# Mutations of an antibody Fv against a cyanobacterial AA1-like domain

The binder covered a surface of strands and adjoining loops on an AA1-like domain-containing protein from Cyanophyceae, where aromatic side chains lay among acidic and basic ones. All structures and binding effects were computed rather than measured.

Target: MLLNSQHKIGIFLSCLATTTALNMPIASANPLDFRLHNHTRYTIVRIQVSDSRNTNWGPNLIQGNPLRPGEDTNINFNGPVNWCLFDIKAVFSDGDYGEKYEVNLCQITDFYFNP

Starting Fv: VH: QVQLQESGPGLVKPSETLSLTCTVSGGSISSSDVFWGWIRQPPGKGLEWIGSIKGSRKKFYNPSLKSRVTISVDTSKNQFSLKMNSMTAADTAVYYCARELLYRSEHFDMPSAHLLDYWGQGTLVTVSS VL: QSALTQPPSVSGAPGQRVAISCTGSSAGIFRNTKIHWYQQLPRTAPKLLIYGSNKRPSGVPDRFSGSQSGTSASLVITGLQPEDEADYFCQSVEASTDIHVFGTGTKVTVL

Folding the sequences together gives this model.
Amino acid sequence: MLLNSQHKIGIFLSCLATTTALNMPIASANPLDFRLHNHTRYTIVRIQVSDSRNTNWGPNLIQGNPLRPGEDTNINFNGPVNWCLFDIKAVFSDGDYGEKYEVNLCQITDFYFNP
Amino acid sequence: QVQLQESGPGLVKPSETLSLTCTVSGGSISSSDVFWGWIRQPPGKGLEWIGSIKGSRKKFYNPSLKSRVTISVDTSKNQFSLKMNSMTAADTAVYYCARELLYRSEHFDMPSAHLLDYWGQGTLVTVSS
Amino acid sequence: QSALTQPPSVSGAPGQRVAISCTGSSAGIFRNTKIHWYQQLPRTAPKLLIYGSNKRPSGVPDRFSGSQSGTSASLVITGLQPEDEADYFCQSVEASTDIHVFGTGTKVTVL
Repeated sequence: MLLNSQHKIGIFLSCLATTTALNMPIASANPLDFRLHNHTRYTIVRIQVSDSRNTNWGPNLIQGNPLRPGEDTNINFNGPVNWCLFDIKAVFSDGDYGEKYEVNLCQITDFYFNP
Repeated sequence: QVQLQESGPGLVKPSETLSLTCTVSGGSISSSDVFWGWIRQPPGKGLEWIGSIKGSRKKFYNPSLKSRVTISVDTSKNQFSLKMNSMTAADTAVYYCARELLYRSEHFDMPSAHLLDYWGQGTLVTVSS
Repeated sequence: QSALTQPPSVSGAPGQRVAISCTGSSAGIFRNTKIHWYQQLPRTAPKLLIYGSNKRPSGVPDRFSGSQSGTSASLVITGLQPEDEADYFCQSVEASTDIHVFGTGTKVTVL
């Protein structure tokens, strides 16, 4: 199937019940942050996410932390947001790879790799 | 169908800059899922990839040439161009432009490997004093 | 320079079978990416012959076939014809670097 993109749902970081007896603060989320899901049967060893205006792919965002079949992980961004369209590249442990261009990270919270 | 045609000088002096243009007809240079590439072939030798570009933004260059190569797109003229600085005799070659089509992966639902499905006829560039 | 090695030449008589190997010096570039093949007739531009390891574009005769296994890919020509005399190049893209790699090239001679 296609890689899924889901609309940003306006991240709620609620400091729910933690206020009553606990003290868990709400961490501020970057609008570009998303959760990456590996629904394939193959291990992902490299994820690169690049501003669609950039000429380079950038660093491996999961260096040293391969994403095994069925696993997911958070991809977090720092800094101000002035652009929403990003290119995504994934490389699997067997060397197969894929590229998806102009993904609107301002509109999704989850990105899926599906068979 | 899609046709590509190289144009530019056939003779360049050492240390000068090569400038070539590829005109695309029968298709749009802005088509999705395609890259546009430059490849060269020294006389009697094999093929060497120079670089590829998608739109005006995503660019990849052969690391051995990267410091002196620029590829650009002019969408209004449906053209893309190669600029290569500091030419030497070793740069004498036939220069080809080509269309790169993304091939779908068999492991998952994203495009992957790039194939070169249309080539220009090539233009010989000689570097000589 | 190329990480995909091909024999410099192969030959066969008309009607015979020839095979051209394409072998990677590194399992990464070649084991897990698709190999494409190009035919270059004398003094002409290369032409796509086989893509995705084993698929033929429209207009390519079925006597041309490709396969890929392990660290090796192969182009096979059955029923060799005089017009098949050309240079043949394999090609792929290295996944971790996006470098396009061509094979060293093979000249096919029809005896």

Numbering is sequential along each chain, not by antibody convention. Each variant was built on the running best, initially the starting Fv, and compared with it.

## Light-chain p.Ser96Thr and p.Asp98Thr

In CDR-L3, Ser96 grazed target Arg46, while Asp98 hydrogen-bonded to target Trp57 and formed a salt bridge with Lys89, near the like-charged Glu99. Once both mutations were introduced, the Fv was predicted to bind neither more tightly nor more weakly, and neither was kept. Thr96 made only glancing contacts, and Thr98 retained the Trp57 bond. Losing the salt bridge may have been offset by relief of the repulsion.

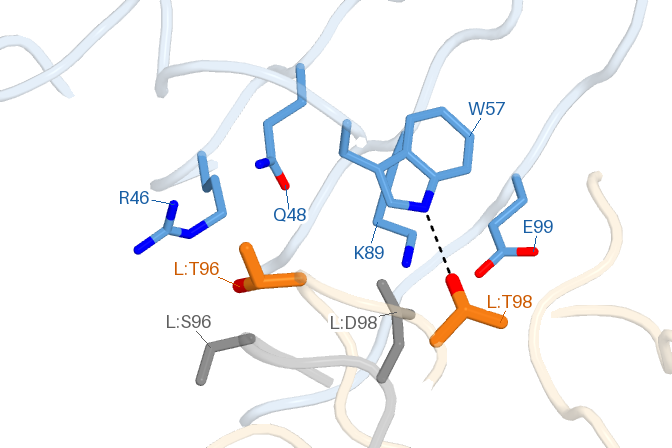
Light-chain p.Ser96Thr and p.Asp98Thr (old side chains gray, new orange) with target Arg46, Gln48, Trp57, Lys89 and Glu99 (blue). Each close-up shows one of several predicted models, with close polar atoms joined by dashes; only those that persist from model to model count as bonds in the text.

## Heavy-chain p.Glu106Arg

Glu106 in CDR-H3 lightly touched target Asp96. With arginine present, the modelled hold on the target loosened, and the mutation was dropped. The variant could not be placed reliably, and the contacts did not explain why a positive charge near an aspartate fared worse.

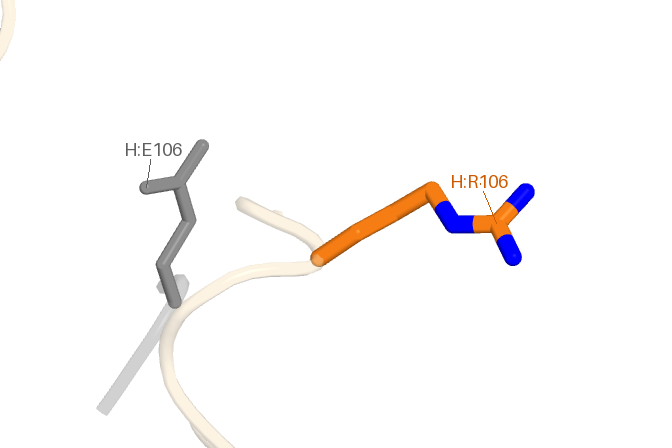
Heavy-chain p.Glu106Arg laid onto the earlier design's pose, with no target residue close enough to draw.

## Heavy-chain p.Lys59His

Lys59 in CDR-H2 brushed target Thr55. Predicted affinity was maintained with histidine, and the running best stood. The ring rested more fully against Thr55, apparently to little benefit.

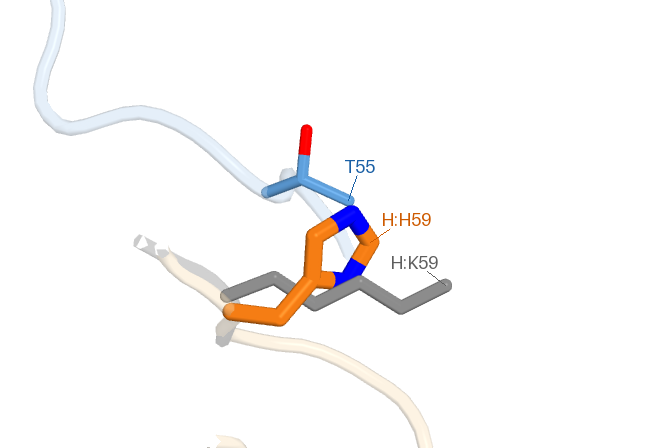
Heavy-chain p.Lys59His with target Thr55.

## Heavy-chain p.Leu102Ile and p.His107Tyr

In CDR-H3, Leu102 skimmed target Glu99 and Tyr101, while His107 lay against target Tyr42, Asp94 and Asp96 and hydrogen-bonded to Asp94. When both were replaced, the predicted complex was weaker, and the pair was discarded. Its binding geometry was uncertain. The larger tyrosine or the β-branched isoleucine may have fitted poorly, but their effects were not separated.

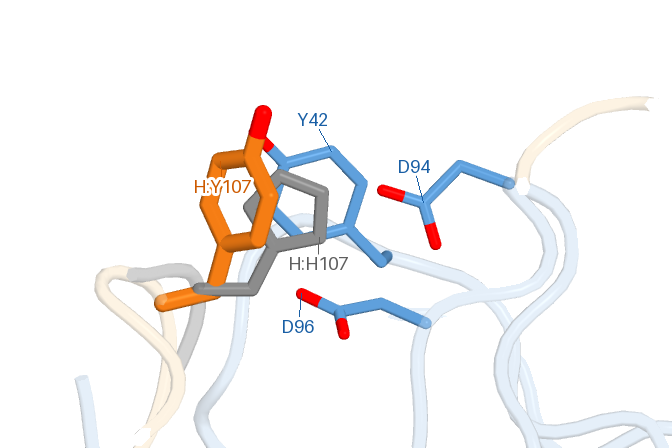
Heavy-chain p.His107Tyr with target Tyr42, Asp94 and Asp96.

## Light-chain p.Asp98Pro

Asp98 linked CDR-L3 to target Trp57 and Lys89. Proline rendered the Fv less potent in predicted binding and was not kept. No dependable pose emerged. Because the threonine variant had tolerated losing the charge, loss of the Trp57 hydrogen bond or a constrained backbone was the likelier cause.

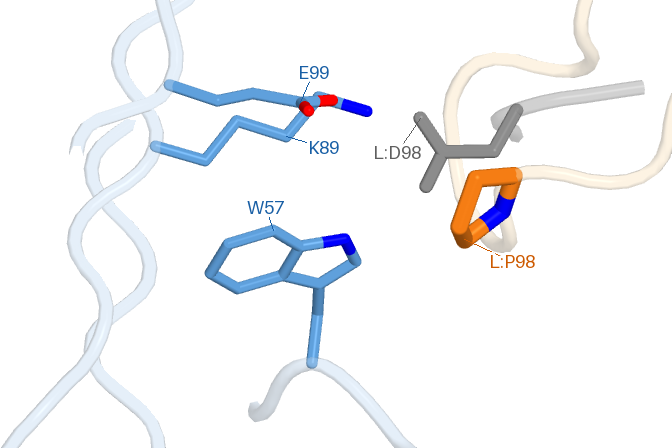
Light-chain p.Asp98Pro with target Trp57, Lys89 and Glu99.

## Light-chain p.Ala95Pro

Ala95 in CDR-L3 lay against target Tyr97, and its backbone hydrogen-bonded to target Arg46 and Lys89. Once proline was introduced, computed binding was neither tighter nor weaker, so alanine stayed. Pro95 preserved the Tyr97 and Lys89 contacts, suggesting that the lost Arg46 bond was dispensable.

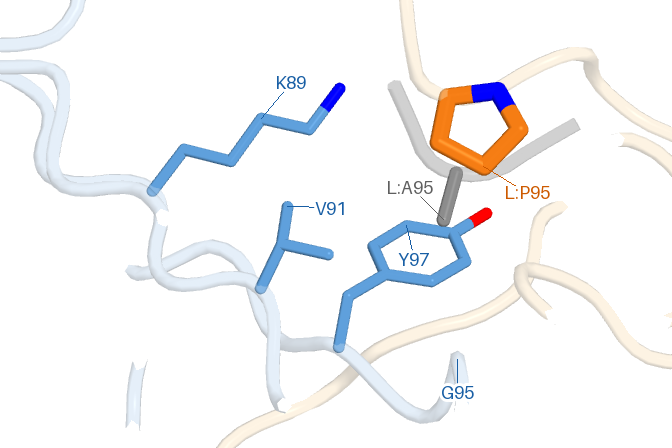
Light-chain p.Ala95Pro with target Lys89, Val91, Gly95 and Tyr97.

## Heavy-chain p.Leu102Arg and p.His107Val

Leu102 sat at the edge of target Glu99 and Tyr101, and His107 engaged target Tyr42, Asp94 and Asp96. With both mutations present, the predicted grip loosened, and neither was retained. The pose was unreliable. Valine cannot reproduce histidine's hydrogen bond to Asp94, although Arg102 could equally have been responsible.

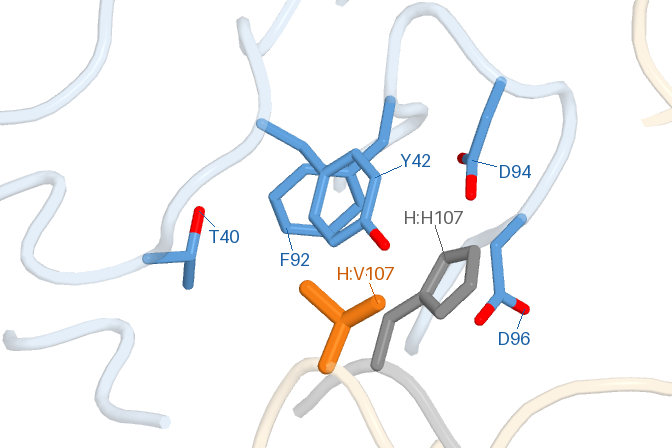
Heavy-chain p.His107Val with target Thr40, Tyr42, Phe92, Asp94 and Asp96.

## Heavy-chain p.Ser112Val

Ser112 in CDR-H3 made marginal contact with target Asp96, Tyr97 and Gly98. Modelled affinity was maintained with valine, leaving the running best unchanged. Val112 settled against Tyr97, but the added nonpolar contact seemed to contribute little.

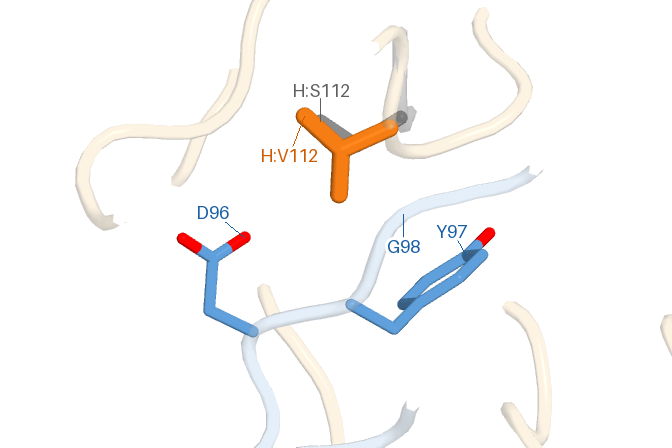
Heavy-chain p.Ser112Val with target Asp96, Tyr97 and Gly98.

## Heavy-chain p.Lys58Asn

Lys58 in CDR-H2 formed a salt bridge with target Asp87, hydrogen-bonded to Ser50 and the Asn54 backbone, and lay against Thr55. When asparagine was introduced, the computed complex was weaker, so lysine stayed. The variant could not be positioned with confidence. Asparagine probably lacked the reach and charge to sustain this polar network.

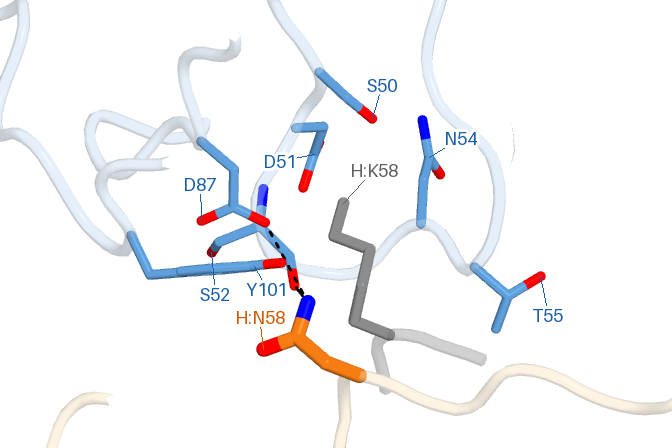
Heavy-chain p.Lys58Asn with target Ser50, Asp51, Ser52, Asn54, Thr55, Asp87 and Tyr101.

## Heavy-chain p.Ser112Ala and light-chain p.Ser96Trp

Heavy-chain Ser112 grazed target Asp96 through Gly98, and light-chain Ser96 grazed target Arg46. The pair rendered the Fv neither more nor less potent in predicted binding and was set aside. Ala112 remained peripheral, whereas Trp96 covered target Val45, Arg46 and Val91 and made a backbone hydrogen bond to Arg46. The contacts did not explain why this extra coverage brought no gain.

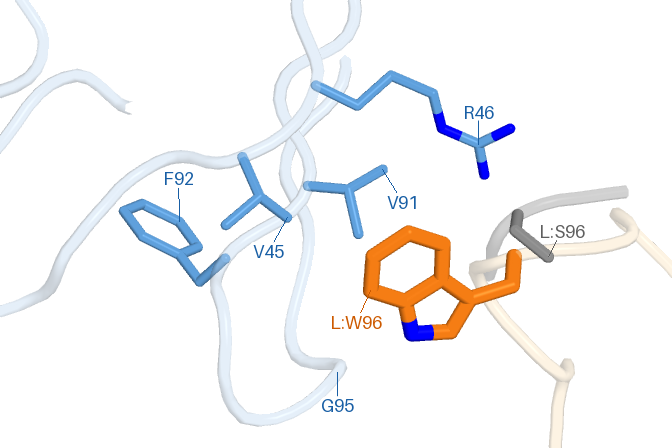
Light-chain p.Ser96Trp with target Val45, Arg46, Val91, Phe92 and Gly95.

## Heavy-chain p.Leu102Met and light-chain p.Val93Phe

Heavy-chain Leu102 only just reached target Glu99 and Tyr101, as light-chain Val93 in CDR-L3 did target Tyr97. Once both mutations were introduced, the Fv became a tighter predicted binder and the new running best. Met102 and Phe93 pressed against those same residues, and heavy-chain Phe108 gained contact with target Ala90. A flexible, unbranched side chain and an aromatic ring plausibly filled gaps beside the tyrosines, although neither was tested alone.

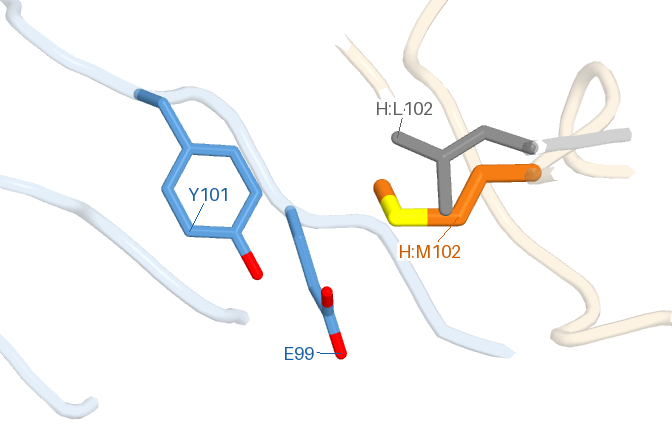
Heavy-chain p.Leu102Met with target Glu99 and Tyr101.

## Heavy-chain p.Phe108Trp and light-chain p.Phe93Leu

Heavy-chain Phe108 in CDR-H3 nestled among target Thr40, Ala90, Phe92, Tyr97, Gly98 and Phe113, while light-chain Phe93 met Tyr97. With both replaced, the modelled hold loosened greatly, and the pair was discarded. Trp108 reached target Phe111 but lost Thr40, Ala90 and Tyr97, and the backbone hydrogen bond from heavy-chain Ala113 to Tyr97 disappeared. Leu93 still contacted Tyr97. The bulkier indole may have displaced CDR-H3, though a cost from leucine could not be excluded.

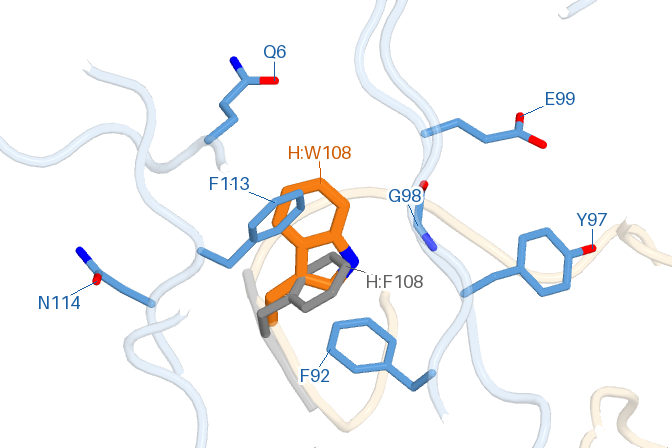
Heavy-chain p.Phe108Trp with target Gln6, Phe92, Tyr97, Gly98, Glu99, Phe113 and Asn114.

## Heavy-chain p.Pro111Leu

Pro111 in CDR-H3 shared a backbone hydrogen bond with target Glu99. Predicted affinity improved with leucine, which joined the running best. Leu111 kept the same bond, so the contacts did not account for the gain. Removing the proline ring may have let the loop lie more comfortably along the target strand.

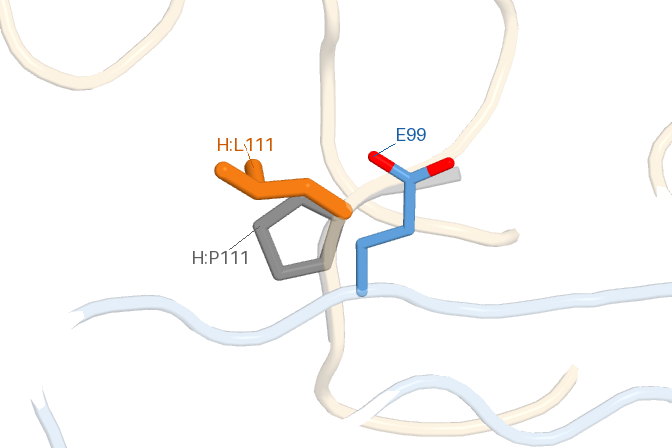
Heavy-chain p.Pro111Leu with target Glu99.

## Heavy-chain p.Asp109Leu

Asp109 in CDR-H3 shared a backbone hydrogen bond with target Asn114. When leucine was introduced, the predicted complex was far weaker, and aspartate was retained. Leu109 lost that bond and merely brushed target Asn114 and Pro115, although heavy-chain His114 gained a backbone hydrogen bond to target Tyr97. A hydrophobic side chain here may have unsettled the loop.

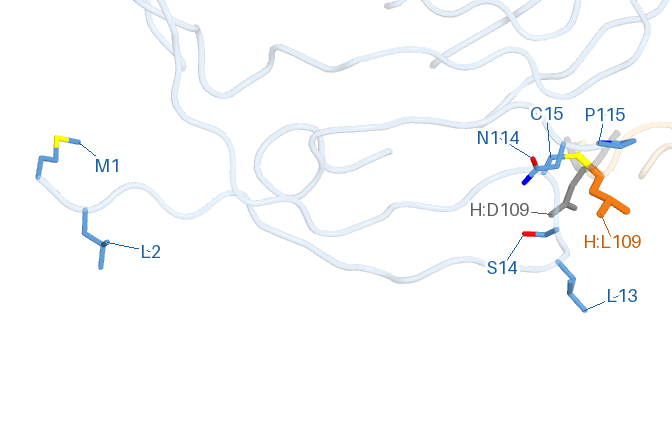
Heavy-chain p.Asp109Leu with target Met1, Leu2, Leu13, Ser14, Cys15, Asn114 and Pro115.

## Heavy-chain p.His107Arg

In the running best, His107 rested against target Tyr42 and Asp96. Arginine rendered the Fv more potent in predicted binding and was carried forward. Arg107 kept those contacts and formed salt bridges with target Asp94 and Asp96, probably because its long, cationic side chain suited this acidic patch.

Nearby, heavy-chain Asp109 gained a salt bridge with target Lys100, and Phe108 exchanged target Tyr97 and Gly98 for Thr40 and Asp96. Heavy-chain Ser105 lost its hydrogen bond to Asp96.

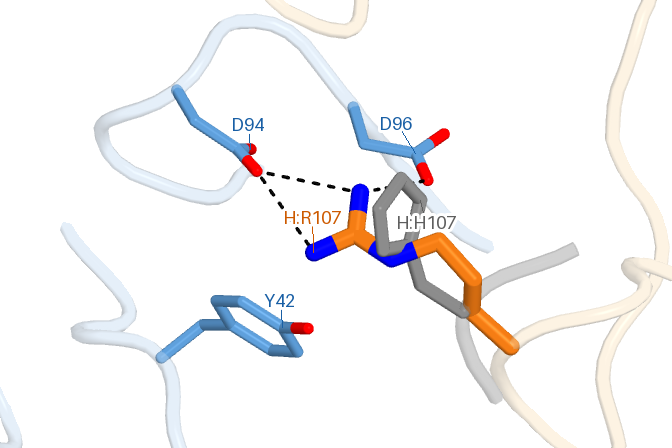
Heavy-chain p.His107Arg with target Tyr42, Asp94 and Asp96.

## Heavy-chain p.Arg107His and p.Ala113Met

Arg107 bridged target Asp94 and Asp96, and the backbone of Ala113 in CDR-H3 hydrogen-bonded to target Tyr97. Once both mutations were introduced, the Fv became a weaker predicted binder, and neither was kept. His107 replaced the salt bridges with hydrogen bonds, while Met113 only grazed Tyr97. Also lost were the links from heavy-chain Asp109 to target Lys100, heavy-chain Ser112 to Tyr97, and the light-chain Asn32 backbone to Asp94. The preceding variant suggested that removing arginine contributed; methionine's share remained unknown.

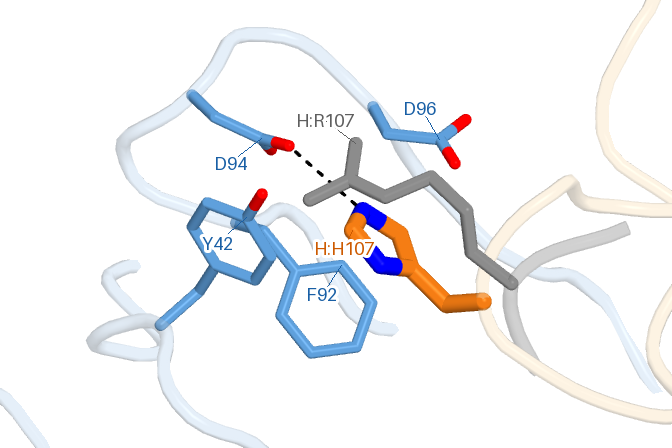
Heavy-chain p.Arg107His with target Tyr42, Phe92, Asp94 and Asp96.

## The final design

The best design overall carried heavy-chain p.Leu102Met, p.His107Arg and p.Pro111Leu with light-chain p.Val93Phe. It was predicted to bind far better than the starting Fv, with a confidently modelled interface.

Final Fv: VH: QVQLQESGPGLVKPSETLSLTCTVSGGSISSSDVFWGWIRQPPGKGLEWIGSIKGSRKKFYNPSLKSRVTISVDTSKNQFSLKMNSMTAADTAVYYCARELMYRSERFDMLSAHLLDYWGQGTLVTVSS VL: QSALTQPPSVSGAPGQRVAISCTGSSAGIFRNTKIHWYQQLPRTAPKLLIYGSNKRPSGVPDRFSGSQSGTSASLVITGLQPEDEADYFCQSFEASTDIHVFGTGTKVTVL

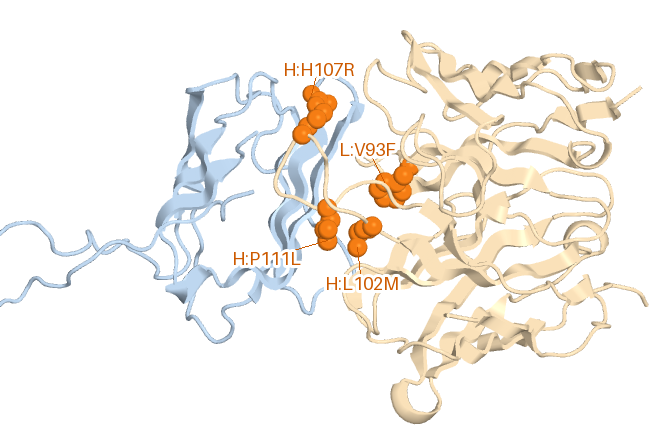
The final complex, with the target pale blue, the binder pale orange and side chains differing from the start as orange spheres.

## What the target wants from a binder

The predictions favored long, positively charged side chains at acidic patches: heavy-chain Arg107 at target Asp94 and Asp96, and heavy-chain Lys58 at target Asp87. They also favored heavy-chain Met102 and light-chain Phe93, as a pair, against target Tyr101 and Tyr97.

CDR-H3 carried much of the modelled interface. Its preferred form had Phe108 beside target Tyr42 and Phe92, acidic Asp109 facing target Lys100, and leucine rather than proline at 111, bonded through its backbone to target Glu99. The unvaried heavy-chain Met110 lay against target Ile88 and Phe113. At light-chain 98, the predictions favored a side chain able to hydrogen-bond to target Trp57.

The predictions argued against heavy-chain Asn58, Arg106 and Leu109 and light-chain Pro98. Heavy-chain Trp108, Met113, Tyr107, Val107, Ile102 and Arg102 were suspect, but appeared only in paired mutations. Added contact at heavy-chain 59 and 112 or light-chain 96 offered no predicted advantage.